Researcher: The site on this DUF4365 domain-containing protein from Bacillaceae mixes aromatic rings, prolines and exposed loop backbone with charged side chains. How does a small helical binder cover the greasy parts while satisfying the polar ones?

The target sequence is: MKTYDFNQVNKVAQAASEEIEEFLWGLPGTMKVVNVEKDRMYQGVDIDLLWYVRSKKDGKIVKKAIEIKGDRYYHTGNYFFETVSNTNKNTPGCFLITESDYIFYYFVDQKELHIIPTVETRQWFLENQTRFSESKTSTSSANGLLYASLGRKVPIRVVRANCNIPIIDIKPYI

The starting 81-residue minibinder is: DEEEEELIEELRRLAKEFRRLKRERYENGGDDDDDDDDLIKLIYKFYYAVKMLDVDASPEERKEAYRELIEIYRELIEILQ

Structure prediction before any mutation:
């Protein structure tokens, strides 16, 4: 079981949020970005950002709901799709319950963004998840274990062979 | 590639300046320039240039895309001034 430090997990999440928000604001088509991470209503549906952007199809402004997942383990070649966020409470993982249009899966050290279409990818995962082993992770502080999570490590190349997931190097924009 | 790194650094500088101007204008209740024909054309040029930065792009294709993006951001900054 892999154990993570709570402060480091928070630093990764904060960096991902800040960098993605900066990236979106810098896109010519962006009208605005609203950070809703601290809004209780959006916390309940696991949405971090509302991105208002001009559609290239008809030029109208559309709203895209975004959940941000920061990750530092690029070289494993996997996404980690969390299915239980707290094993003590049996709380469903954010990948399973988010009402976002996209999961922005961001490898913070590489500044590489994977734009995961939520509904399409979740459906594929639910139909195929038993092919990938379940992994338990824990998050701890100096005072001991805070919680444990369950998820499945799924090879990026396998997911992308079945789902349309654009990859963007955002380094030039931030 | 040294040239590519220089292009990326210039692009970062321009993207940061554009972001700063855009947010400042939004915070001040600025004009809705979204209907400007010149802005709309630059948005489409941006999407085309970004498409050239595919994972399969050659180094020369990437550098050409970065040069195009740099020009696009320079024009965008002029619109916002």

Modeller: Its first helix lies along the target's W25, P172 and Y173, while the second and third also reach the target's P28. All structures and outcomes here are computed, with the effects judged from interface scores rather than experiments.

Researcher: What happens with L11->F, Y44->W and Y73->M together?

Modeller: L11 rests on the target's P172, Y44 touches and hydrogen-bonds to its K56, and Y73 bonds to its G26 backbone and touches its Y173. The variant is predicted to be strongly deleterious. F11 adds contact with Y173, but W44 only touches K56 and M73 has no steady partner. Losing both tyrosine hydroxyls may matter, though no mutation is isolated.

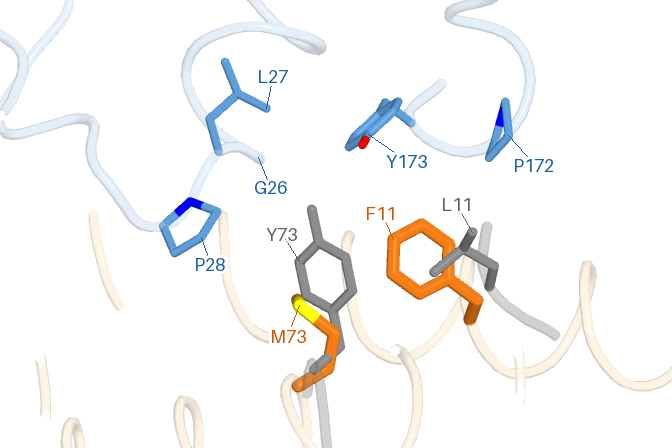
L11->F and Y73->M near the target's G26, P28, P172 and Y173, with old side chains gray, new ones orange and target residues blue. Throughout, dashed lines are the polar contacts of just the one model drawn; a bond that most other predictions lack is treated as absent in the text.

Researcher: And R12->Y with F18->M?

Modeller: R12 hydrogen-bonds to the backbone of the target's K171, P172 and I174, and F18 covers its G26 and P28. This pair is inferior by the score. Y12 keeps the bond to P172, which runs backbone to backbone, but loses the other two, and M18 misses P28. Either loss could be responsible.

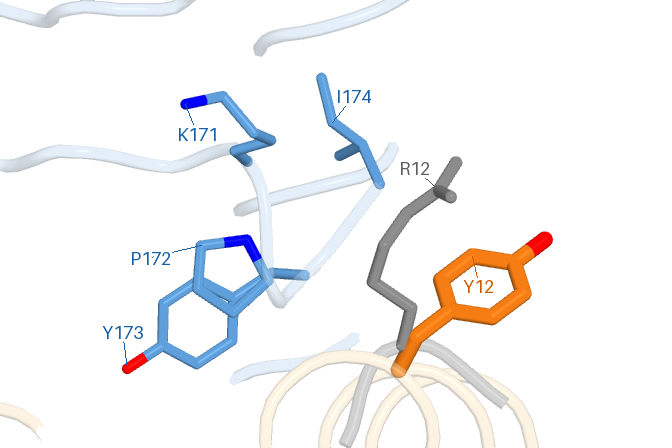
R12->Y beside the target's K171, P172, Y173 and I174.

Researcher: What about I43->Y with Y73->V?

Modeller: I43 sits against the target's P28 and G29, and Y73 again has its G26 and Y173. The combination is far inferior by the score. No reliable binding arrangement emerges, so there are no new contacts to interpret.

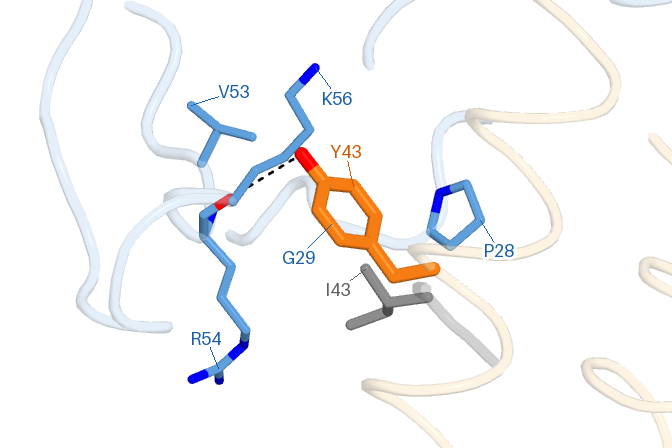
I43->Y near the target's P28, G29 and R54.

Researcher: How does L39->I fare?

Modeller: L39, in the second helix, has no consistent target contact. The mutation is predicted to be beneficial, and this variant becomes the running best. I39 has no steady contact either, but the binder's K22, D34 and I40 newly reach the target's P28, M31 and R54, respectively. The branched side chain may shift the helix subtly, though the contacts don't establish a cause.

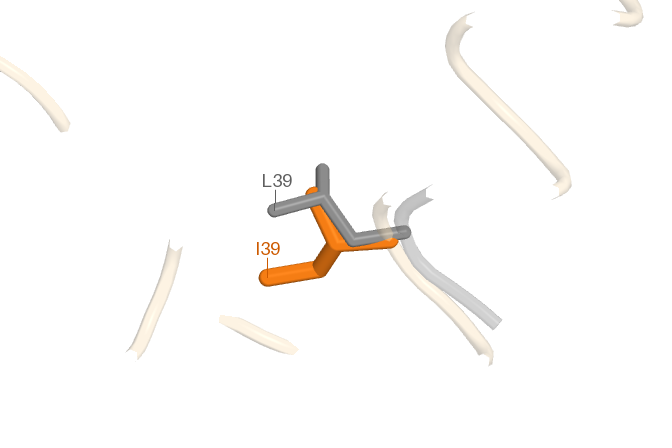
L39->I, with no target residue close enough to draw.

Researcher: On that design, what do R19->A and K22->M do?

Modeller: R19 lies over the target's E22, W25 and G26, bonding to the backbone of its E22 and Y173. The binder's K22 touches that W25 and bonds to the L27, P28 and T30 backbone. The variant is superior by the score and takes over as the running best. A19 and M22 both rest on the tryptophan, and the binder's R23 gains a salt bridge with the target's E22. Nonpolar neighbours may suit the ring enough to offset the lost hydrogen bonds, but the credit belongs to the pair.

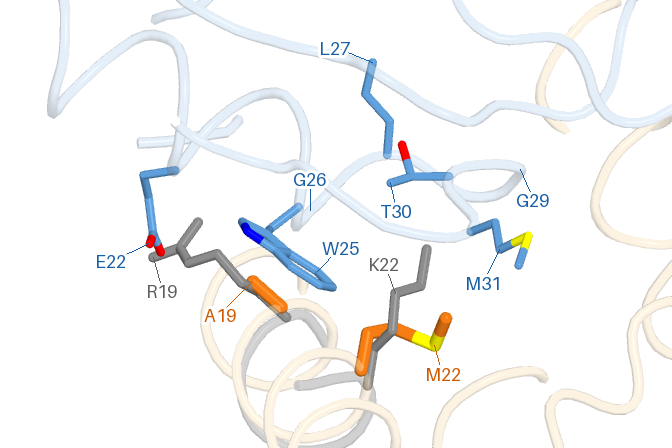
R19->A and K22->M around the target's E22, W25, L27 and T30.

Researcher: Suppose R12->K, M22->L and R23->Q come together.

Modeller: R12 engages the target's K171, P172 and I174. M22 and R23 touch its W25, and R23 makes that salt bridge. The prediction is strongly deleterious, with no dependable placement of the binder. Lysine offers fewer hydrogen-bond donors than arginine and glutamine cannot form a salt bridge, but blame cannot be divided among the three.

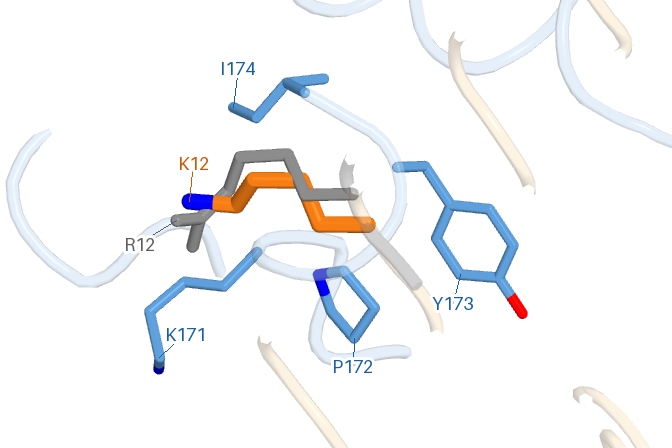
R12->K next to the target's K171, P172, Y173 and I174.

Researcher: What does I8->V do?

Modeller: I8 leans on the target's P172. The mutation is predicted to be neutral, and the running best keeps isoleucine. V8 still reaches the proline, so the extra carbon appears to contribute little.

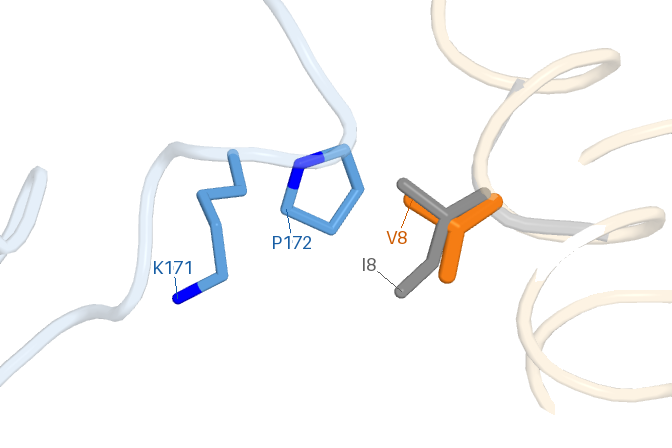
I8->V by the target's K171 and P172.

Researcher: And I43->A?

Modeller: I43 now contacts the target's P28, G29 and R54. Alanine is inferior by the score. It retains only P28, and the binder's Y44 and Y47 lose hydrogen bonds to the target's G59 and R54 backbone. Isoleucine's bulk probably helps seat the second helix.

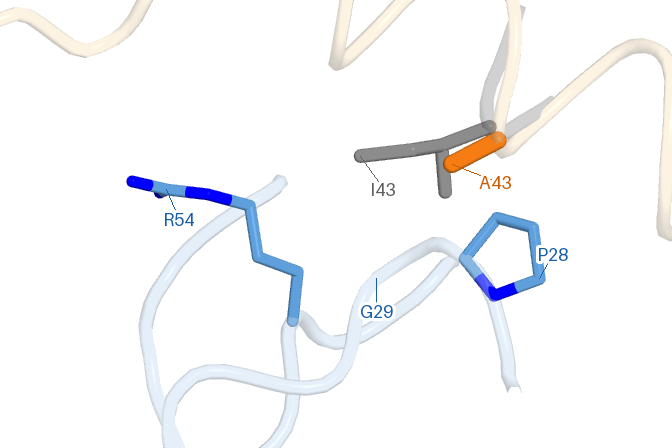
I43->A facing the target's P28, G29 and R54.

Researcher: What about V50->L?

Modeller: V50 only grazes the target's Y173. The mutation is predicted to be deleterious. L50 still makes only glancing contact, while the binder's F46 loses that tyrosine and its L11 gains it. In this setting, the longer side chain seems to disturb its neighbours without adding useful contact.

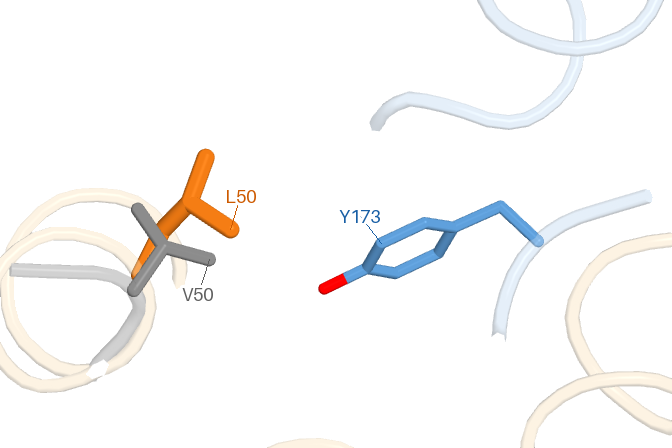
V50->L near the target's Y173.

Researcher: How about F46->L?

Modeller: F46 spans the target's L27, P28 and Y173. Leucine is far inferior by the score, and the binder has no trustworthy position on the target. This lone mutation suggests that a broad ring is needed between the two target loops, and that being hydrophobic is not enough.

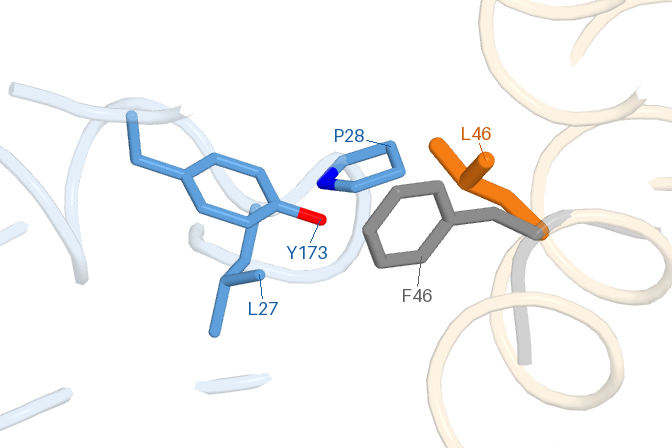
F46->L among the target's L27, P28 and Y173.

Researcher: What if M22->Q accompanies I43->A?

Modeller: M22 touches only the target's W25, and I43 its P28, G29 and R54. Together they are predicted to be neutral, leaving the running best unchanged. A43 again holds only P28, but Q22 keeps the tryptophan contact and hydrogen-bonds to the W25 and L27 backbone. Since I43->A alone is deleterious, glutamine's amide apparently compensates.

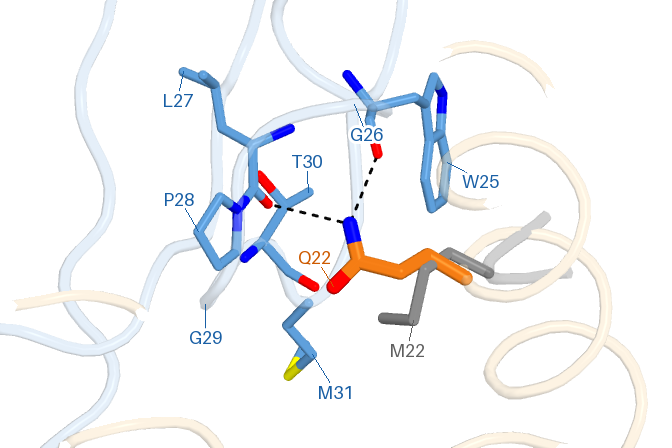
M22->Q beside the target's W25, L27 and neighbouring loop residues.

Researcher: And I43->Y by itself?

Modeller: It replaces the same isoleucine against the target's P28, G29 and R54. By the score, it is inferior. Y43 touches all three, so the contacts don't explain the decline. With alanine also unfavorable alone, the spot may prefer a medium, branched shape.

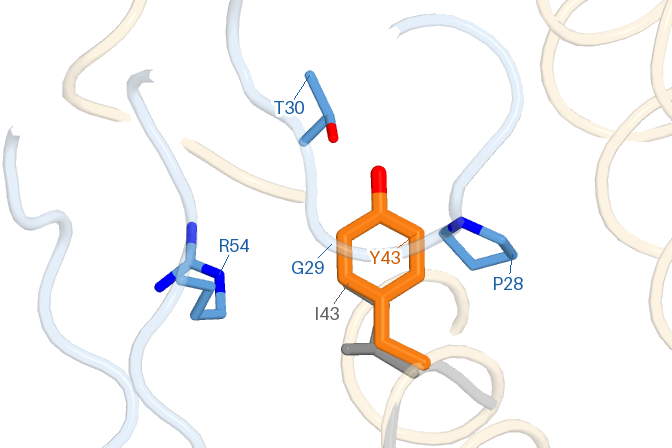
I43->Y against the target's P28, G29 and R54.

Researcher: What comes of R12->F with Y26->E?

Modeller: R12 holds the target's K171, P172 and I174, while Y26 covers its W25 and K32. The pair is predicted to be severely deleterious and yields no credible complex. Phenylalanine's ring cannot donate arginine's hydrogen bonds, and glutamate puts charge beside the tryptophan, so either could contribute.

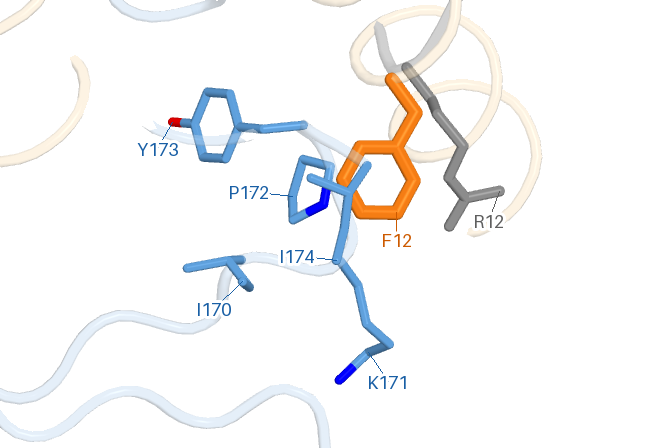
R12->F, overlaid on the earlier design's pose, near the target's K171, P172 and I174.

Researcher: Now take M22->Q, V50->L and K51->F together.

Modeller: M22 rests on the target's W25, V50 skims its Y173, and K51 has no regular partner. This variant is superior by the score, and all three mutations enter the running best. Q22 bonds to the backbone of the target's W25, L27, G29 and T30. L50 contacts its I168 and Y173, and F51 reaches its I115, P166 and I168. The amide plausibly satisfies the exposed loop while the ring covers an additional hydrophobic patch. Leucine, deleterious alone, may fit differently beside F51, but their shares cannot be separated.

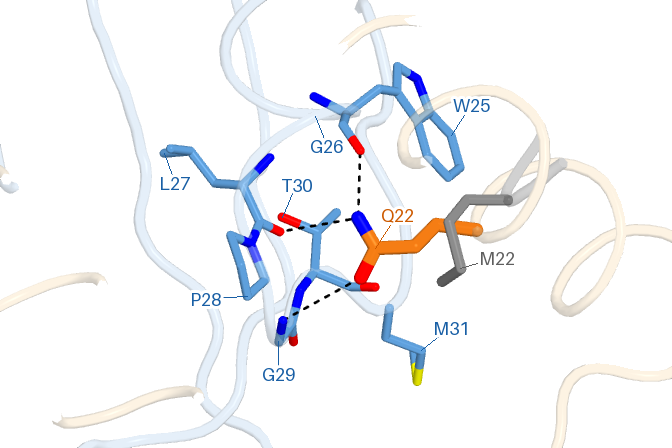
M22->Q along the target's W25, L27, G29 and T30.

Researcher: From there, what does Y66->I do?

Modeller: Y66, in the third helix, lies against the target's P172. The change is predicted to be deleterious. I66 has no lasting target contact, and the binder's R12 loses its backbone bond to P172, although new polar contacts appear elsewhere. Aromatic rings pair well with proline, and isoleucine probably falls short of it.

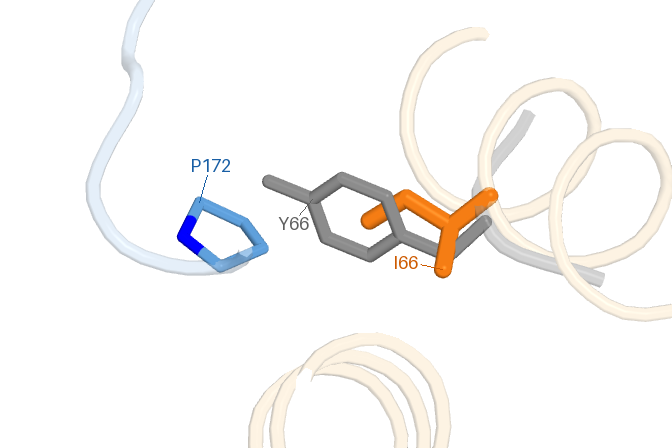
Y66->I near the target's P172.

Researcher: And L11->E?

Modeller: L11 now touches the target's P172 and Y173. Glutamate is inferior by the score. E11 keeps both contacts and adds a hydrogen bond to Y173, but the binder's R12 loses its backbone bond to P172 and its F51 loses the target's I115. The new bond probably cannot repay the cost of taking a charge out of water.

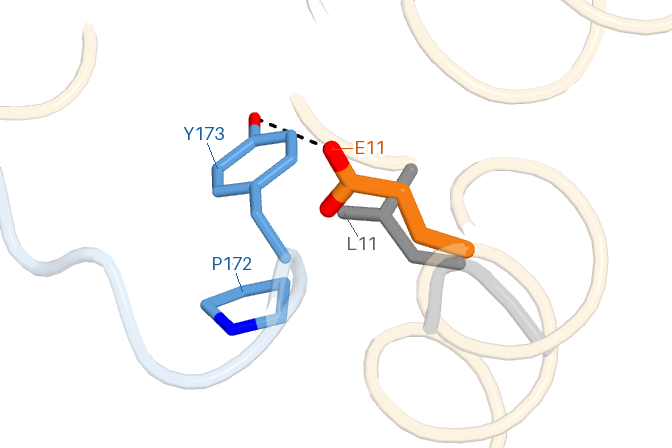
L11->E against the target's P172 and Y173.

Researcher: Which design is best overall?

Modeller: The one carrying R19->A, K22->Q, L39->I, V50->L and K51->F relative to the start. It is far superior to the starting design by the score, and its interface is predicted with confidence.

Its sequence is: DEEEEELIEELRRLAKEFARLQRERYENGGDDDDDDDDIIKLIYKFYYALFMLDVDASPEERKEAYRELIEIYRELIEILQ

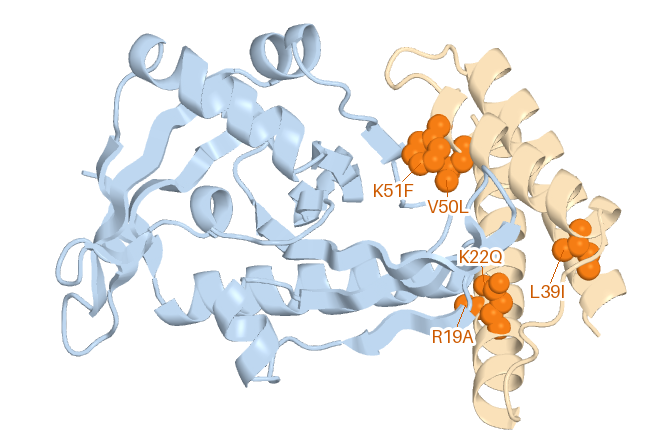
The whole final complex, with the target pale blue, the binder pale orange and side chains that differ from the start as orange spheres.

Researcher: So what does this target want from a binder?

Modeller: The predictions favor hydrophobic cover for its prolines and aromatic rings. Around the target's P28, that means the binder's aromatic F46 and medium, branched I43. Around the target's P172, it means aromatic Y66, nonpolar L11, and isoleucine or valine at binder position 8.

They also favor polar partners for the exposed backbone: glutamine at binder position 22, arginine at 12 and tyrosine at 73. Near the target's W25, the best design has a small A19, aromatic Y26 and salt-bridging R23, while its L50 and F51 extend toward the target's I168. These positions, like the binder's F18, change only in combinations, apart from the unfavorable lone V50->L, so their individual worth is less certain. The predictions argue against trading the rings at binder positions 46 and 66 for aliphatic side chains, making position 43 tiny or bulky, and placing a negative charge at position 11.